The surface that this nanobody covered on ribosome-binding factor A, from an unclassified member of the Parcubacteria group, had two parts: an acidic loop running out of one helix, and the face of another helix bearing both hydrophobic and basic side chains. All structures here were computed, and each change in binding is a model's prediction of interface quality rather than a measurement.

Target sequence: MKHRIDKINELIKRELGTIIERDFDFEGAMVTVLDAQTTKDLARATVVIAVYPFRKAEGVLTLLQARGRYLKGMVNKKINIRTFPDLVFKIDRGSANAERIDKLLDETMRPSRPA

Starting nanobody: DVQLVESGGGVVQPGGSLRLSCVASGYILLGYDLGWYRQAPGKEREKVAHISVDGSTDYADSAKGRFTISRDESKNTVYLQMNSLRPEDTAAYYCRATNVVSGKDYWGQGTLVTVSS

Here is the predicted structure of the unmutated complex.
């Protein structure tokens, strides 16, 4: 049912964002949960994350996927459903493009930086 | 900020066993690769065992089959089970944690293992 899946998506997004911020030290990266989309059969939830600076995105993605069981368990402690979906993480490509544009603007607007 | 404290070293006879522990401050080692290194007198520090965030392990040839690295995230602790100890295992043993996002390393102060009859 659409209402049930939409509710699960919002709960995953909210609770996962809190757990990631609480339990992980990314040491110089900001990580944001942008979206969660769960299949109708509750088998899988695709979680889109933004990472700044983008160069750290691969490391963050690898880490979050490696800890997928931990994250699933912690989120389900809050949501408490019988069949909780497996988490699959994806990096938001929009954040990569925005960061690249910001760097180009910064470099062209600042002629030089003393060391 | 991660601080590591090793324990479990001591004097043991050849063929004996020891279990080293490394407790981390901050409660959470979820985002760290973990390892044990050792340094014998007059020698350079060398890797003994490594466990990645995904749980995969790697061992130095000298440790393979005798030593086992493991971790317990609920206790924020990494272990080295050392069996069939030999005099050449005598060294200071160090715990290492590497943040997988930043690459920053943290080291403990070490615990001494002496294998002697």
């Amino acid at each position: 049912m659409k209402h049930r899946i939409d509710k699960i998506n919002e709960l995953i997004k909210r609770e996962l964002g809190t757990i990631i911020e609480r339990d992980f030290d990314f040491e110089g990266a900001m990580v944001t949960v942008l979206d969660a989309q769960t299949t109708k059969d509750l088998a899988r939830a695709t979680v889109v994350i933004a990472v700044y600076p983008f160069r750290k995105a691969e490391g963050v993605l690898t880490l979050l996927q490696a800890r997928g069981r931990y994250l699933k368990g912690m989120v389900n402690k809050k949501i408490n459903i019988r069949t909780f979906p497996d988490l699959v993480f994806k990096i938001d490509r929009g954040s990569a493009n925005a960061e690249r544009i910001d760097k180009l603007l910064d470099e062209t607007m600042r002629p030089s930086r003393p060391a | 900020d991660v601080q590591l404290v090793e324990s479990g070293g001591g004097v043991v006879q050849p063929g004996g066993s020891l279990r080293l522990s490394c407790v981390a401050s901050g409660y959470i080692l979820l985002g760290y690769d973990l390892g044990w290194y050792r340094q014998a007198p007059g020698k350079e520090r060398e890797k003994v065992a490594h466990i990645s965030v995904d749980g995969s392990t790697d061992y130095a040839d000298s440790a393979k089959g005798r030593f086992t690295i493991s971790r317990d995230e609920s206790k924020n602790t990494v272990y080295l089970q050392m069996n069939s100890l030999r005099p050449e295992d005598t060294a200071a043993y160090y715990c290492r944690a590497t943040n997988v996002v930043s690459g920053k390393d943290y080291w403990g102060q070490g615990t001494l293992v002496t294998v002697s009859s």

Residues are numbered sequentially along each chain, without an antibody numbering scheme. The acidic stretch of the target ran from D23 to E27, and the helical face from K56 to Y70. At the start, the binder's CDR1 lay against D23, F24, E27, R67 and Y70, its CDR2 touched L63, and its CDR3 bridged the loop and the helix. Framework residue E73 formed a salt bridge with target R67.

## Variant 1: positions 30 and 53

The mutations L30->I + V53->I made predicted binding far weaker. In CDR1, L30 had rested against target D23, F24, R67 and Y70, with a backbone hydrogen bond to R67, while V53 in CDR2 lay on L63. The variant could not be docked reliably, so neither conservative substitution could be singled out, and both were discarded.

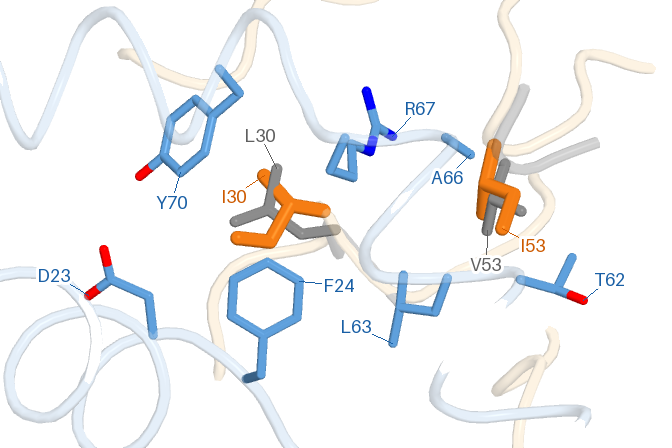
L30->I + V53->I near target D23, F24, L63, R67 and Y70, with old side chains in gray, new ones in orange and target residues in blue. These views use one predicted model apiece and draw its polar contacts as dashes; only those that persist from model to model count as bonds in the text.

## Variant 2: positions 28 and 55

With I28->N + G55->F, computed binding went up. Binder I28 had simply leaned on target D23, whereas asparagine hydrogen-bonded to its backbone, plausibly a better use of a polar site. F55 in CDR2 only grazed target R67. Elsewhere, binder Y27 gained a hydrogen bond to the D25 backbone and V53 reached A66, although L30 lost touch with D23. The pair was carried forward, its individual contributions unresolved.

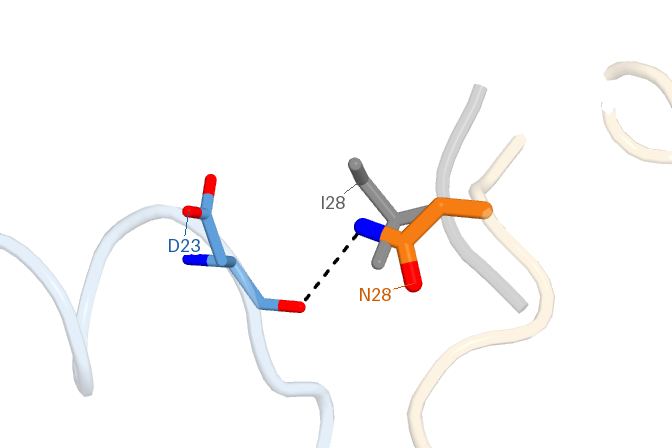
I28->N beside target D23.

## Variant 3: positions 53 and 106

V53->I + Y106->A underperformed the best design so far by a wide margin in silico. Isoleucine kept valine's contacts with target L63 and A66, but alanine in CDR3 could not replace the hydrogen bond from Y106 to target E27. Binder Y27 also lost its hold on F24 and D25. A new salt bridge from binder K104 to E27 apparently did not compensate.

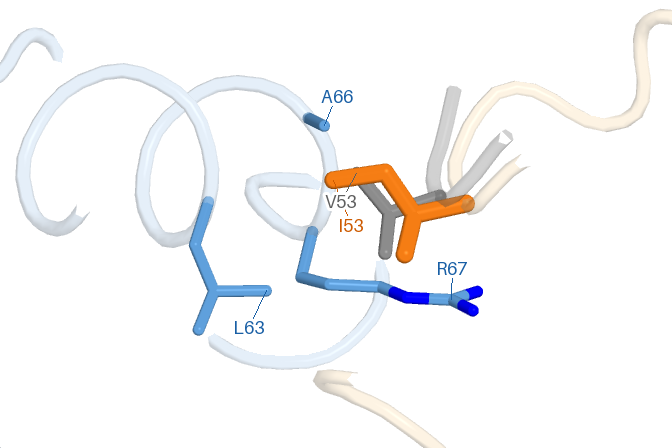
V53->I with target L63, A66 and R67.

## Variant 4: position 53

On its own, V53->M was predicted to destabilize the complex severely. Valine had fitted against L63 and A66 on the target helix, and with methionine no dependable binding mode emerged. The site may have had too little room for a longer side chain.

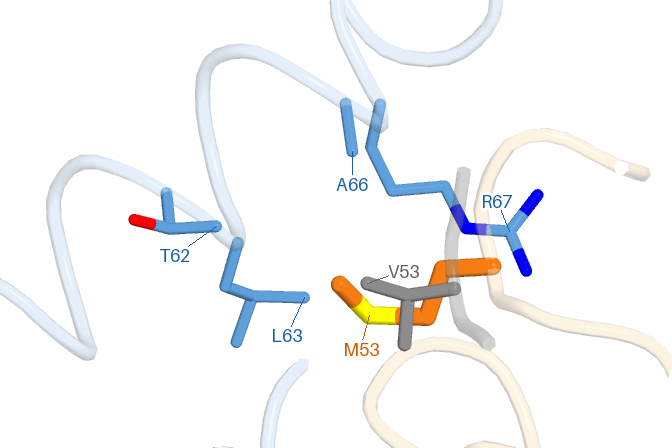
V53->M near target T62, L63, A66 and R67.

## Variant 5: position 30

The predicted effect of L30->F was strongly negative. Phenylalanine retained the contact with target Y70 and the backbone hydrogen bond to R67, but exchanged F24 for D23. Binder Y32 gained a hydrogen bond to D25. These modest shifts did not readily explain so large a drop, though a flat ring may have fitted less well than leucine's branched tip.

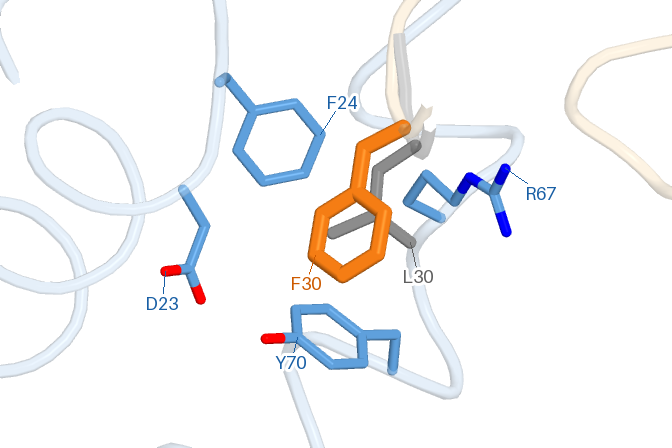
L30->F among target D23, F24, R67 and Y70.

## Variant 6: positions 30 and 99

Computed binding fell sharply with L30->F + N99->L, and the model found no convincing arrangement of the complex. N99 in CDR3 had lain against target E27 and hydrogen-bonded to the D25 backbone, a bond that a leucine side chain cannot make. Because L30->F was already damaging alone, the cost at position 99 remained unknown.

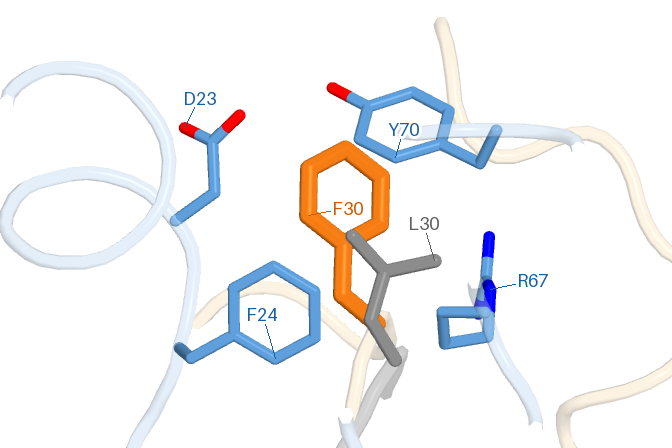
L30->F, one mutation of the pair, with target D23, F24, R67 and Y70.

## Variant 7: positions 28 and 30

For N28->R + L30->V, predicted binding was weaker. Arginine touched target D23 but formed no salt bridge, and asparagine's hydrogen bond to that backbone disappeared. Valine contacted D23, F24, R67 and Y70, yet lacked the backbone bond to R67. Binder Y27 also let go of F24 and D25, suggesting that CDR1 as a whole was less well seated.

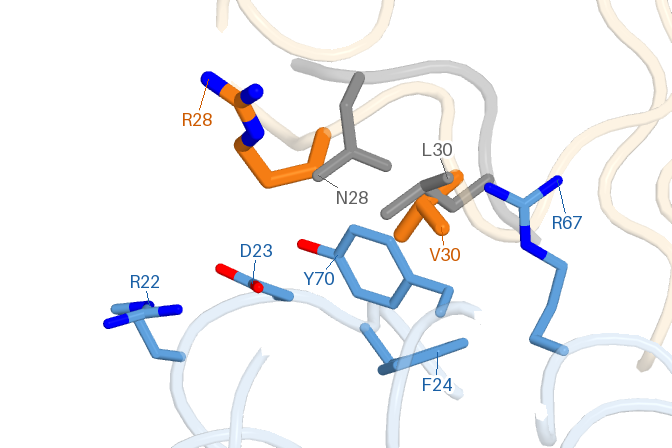
N28->R + L30->V near target R22, D23, F24, R67 and Y70.

## Variant 8: position 30

L30->W greatly underperformed in silico. Leucine had nestled against target F24 and Y70, but the tryptophan variant had no reliable placement. Its double ring was probably too bulky for the site. The best design so far was still variant 2.

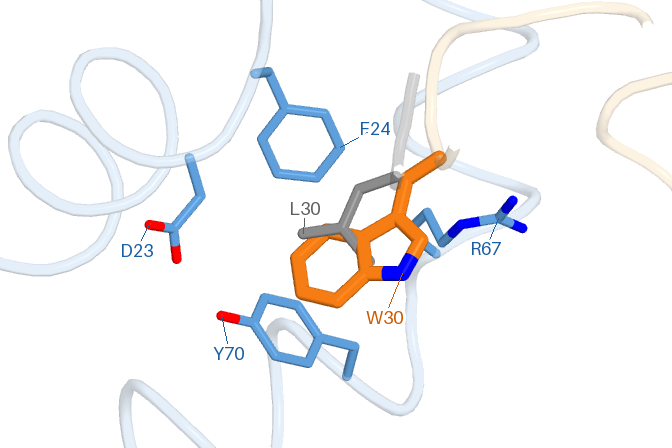
L30->W with target D23, F24, R67 and Y70.

## Variant 9: position 31

G31->S was predicted to stabilize the complex. This CDR1 glycine had only brushed target L63. Serine packed against both L63 and D25 and hydrogen-bonded to the D25 backbone. Binder Y32 gained its own bond to D25, while V100 lost its packing on L63. A small hydroxyl side chain seemed well suited to the edge of the acidic loop, and the mutation was kept.

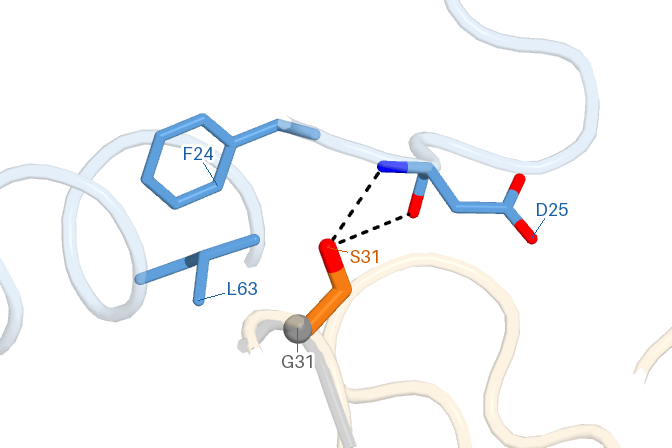
G31->S beside target F24, D25 and L63.

## Variant 10: position 30

L30->Y lowered computed binding relative to the new serine-containing design. In that design leucine lay against target R67 and Y70. Tyrosine lay against D23, F24 and Y70 and preserved the backbone bond to R67. Binder D54 reached A66, while S31 slipped off L63. The contacts gave no clear reason for the decline, but another aromatic residue had failed to match leucine.

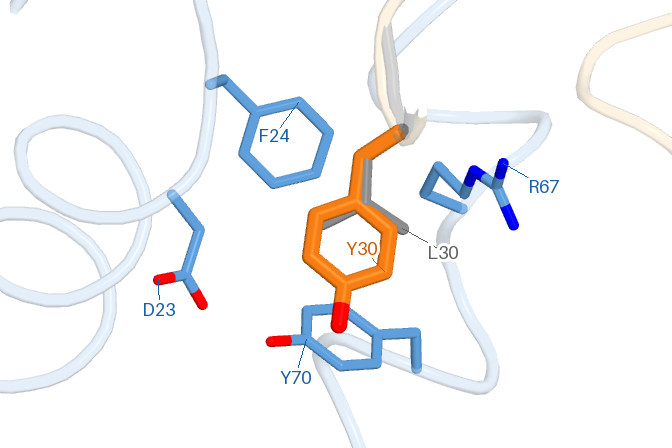
L30->Y among target D23, F24, R67 and Y70.

## Variant 11: position 31

After S31->L, predicted binding was much weaker, and the nanobody could not be positioned with confidence. The mutation removed the hydroxyl that could bond to the target D25 backbone and added hydrophobic bulk. Since glycine had also been tolerated, crowding between D25 and L63 was a likelier explanation than the lost bond alone.

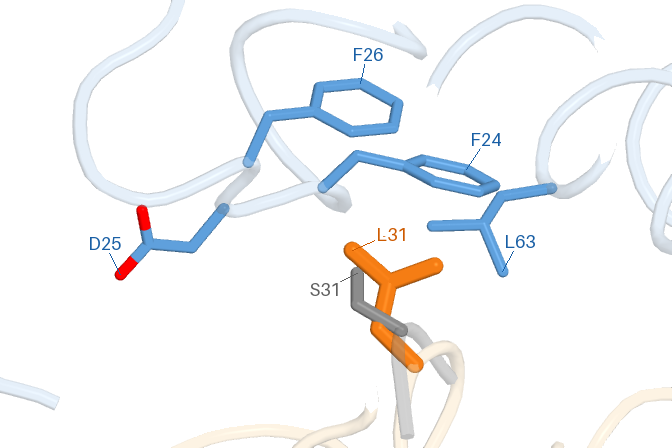
S31->L near target F24, D25, F26 and L63.

## Variant 12: positions 100 and 104

The CDR3 pair V100->F + K104->R outperformed the best design so far in silico. Valine had only skimmed target G59 and L63, whereas phenylalanine spread across G59, T62 and L63. A glycine in a helix leaves an open patch that a ring can cover. Arginine, like lysine before it, scarcely reached target E27. Binder F55 settled onto R67, and S31 lost contact with L63. The contacts pointed toward F100, though the mutations were not separated here, and both were retained.

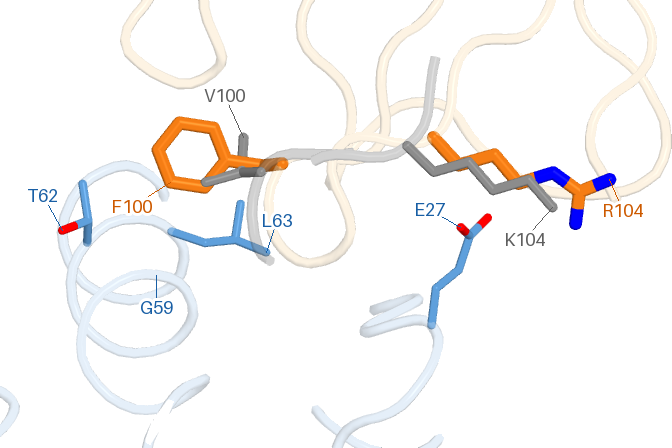
V100->F + K104->R with target E27, G59, T62 and L63.

## Variant 13: positions 30 and 106

L30->A + Y106->W had a large negative predicted effect. Leucine had been touching target D23, F24, R67 and Y70, but alanine reached only F24 and lost the backbone bond to R67. Tryptophan hardly met target E27, to which tyrosine had been hydrogen-bonded. Binder N28 traded its bond to D23 for simple packing, and R104 moved against E27. Either mutation could have driven the loss.

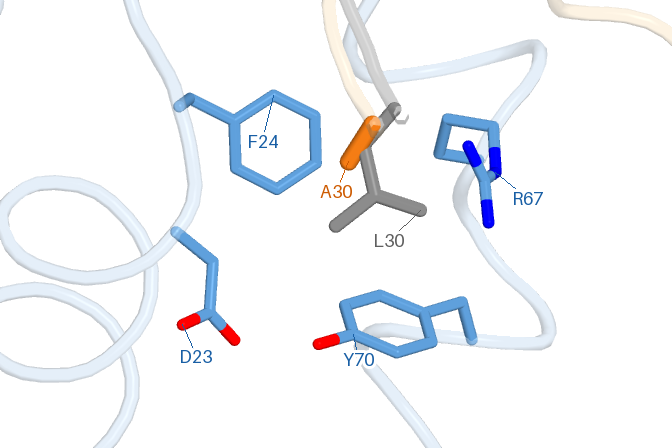
L30->A near target D23, F24, R67 and Y70.

## Variant 14: positions 30 and 99

Computed binding dropped steeply for L30->K + N99->Y, with no trustworthy pose to inspect. Lysine would bring a positive charge near target R67 and F24, and tyrosine would replace the compact amide that bonded to the D25 backbone. Both were plausible liabilities, but their effects could not be told apart.

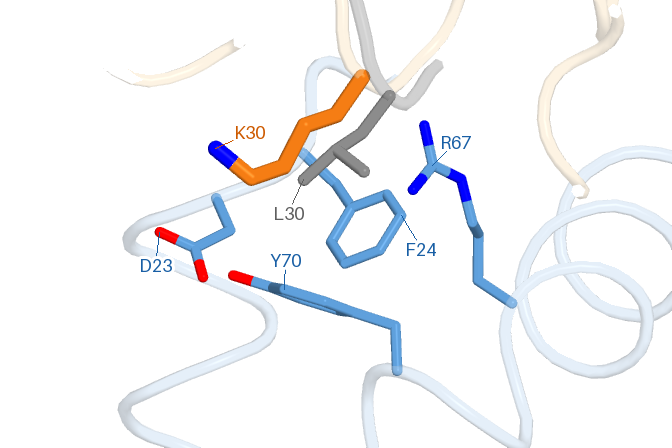
L30->K with target D23, F24, R67 and Y70.

## Variant 15: positions 53 and 101

V53->W + V101->H was predicted to destabilize the complex greatly. V53 had lain on target L63 and A66, its backbone now bonded to R67, and V101 in CDR3 had been tucked against F26, K56 and V60. No well-defined complex resulted. Rings may have crowded either or both of these valine sites.

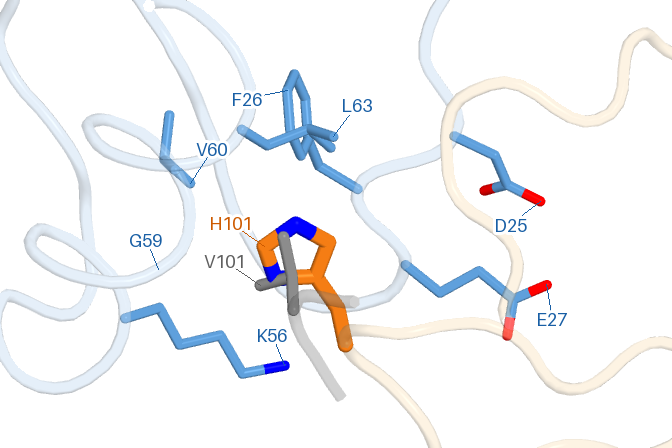
V101->H near target D25, F26, E27, K56, V60 and L63.

## Variant 16: position 100

With F100->L, predicted binding weakened. Leucine still met target T62 and L63 but no longer covered G59, and binder L30 and F55 both lost their packing against R67. As R104 was unchanged, this comparison supported a role for the phenylalanine itself, probably through its broader coverage of the helix.

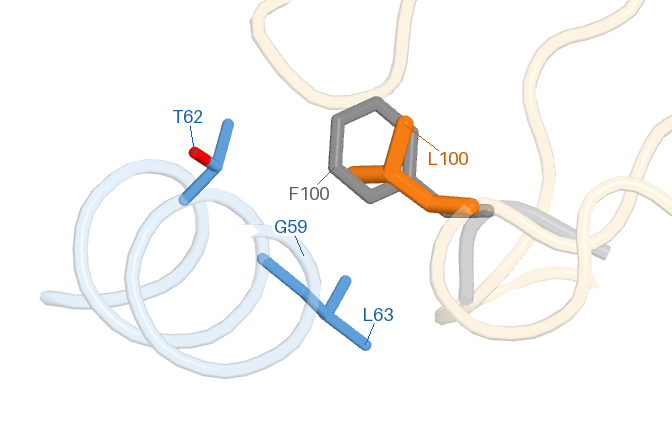
F100->L against target G59, T62 and L63.

## Variant 17: position 101

V101->Y sent computed binding far down and left the docking uncertain. The result suggested that the hollow formed by target F26, K56 and V60 suited a small aliphatic side chain and could not accommodate tyrosine's ring, in contrast to the open patch beside binder position 100.

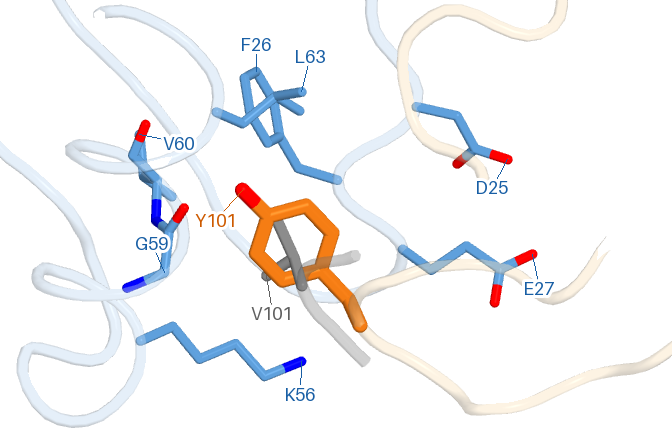
V101->Y near target D25, F26, E27, K56, V60 and L63.

## The resulting design

The best design overall was variant 12, carrying I28->N + G31->S + G55->F + V100->F + K104->R. Its predicted binding was far stronger than that of the starting nanobody, and its interface was modelled with confidence.

Final nanobody: DVQLVESGGGVVQPGGSLRLSCVASGYNLLSYDLGWYRQAPGKEREKVAHISVDFSTDYADSAKGRFTISRDESKNTVYLQMNSLRPEDTAAYYCRATNFVSGRDYWGQGTLVTVSS

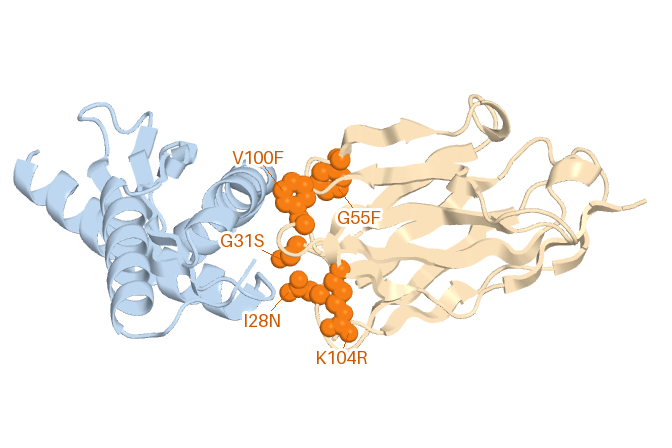
The whole final complex, with the target in pale blue, the binder in pale orange and side chains that differ from the start as orange spheres.

Along the target's acidic stretch, the predictions favored hydrogen-bonding side chains. Binder N28 engaged the D23 backbone, S31 and N99 the D25 backbone, and Y32, S102 and Y106 engaged E27. Of these positions, only 31 was varied alone, and it favored a small polar residue.

Against the helix, the predictions favored hydrophobic side chains matched to the available space: leucine at binder position 30 between target F24 and Y70, valine at 53 on L63 and A66, valine at 101 by F26 and V60, and phenylalanine at 100 over G59, T62 and L63. Binder F55 and E73 accompanied target R67, although neither was tested in isolation. The changes to avoid, by these predictions, were aromatic residues at 30 and extra bulk at 31, 53 or 101. Replacing N99 or Y106 also looked risky, but that evidence came only from paired mutations.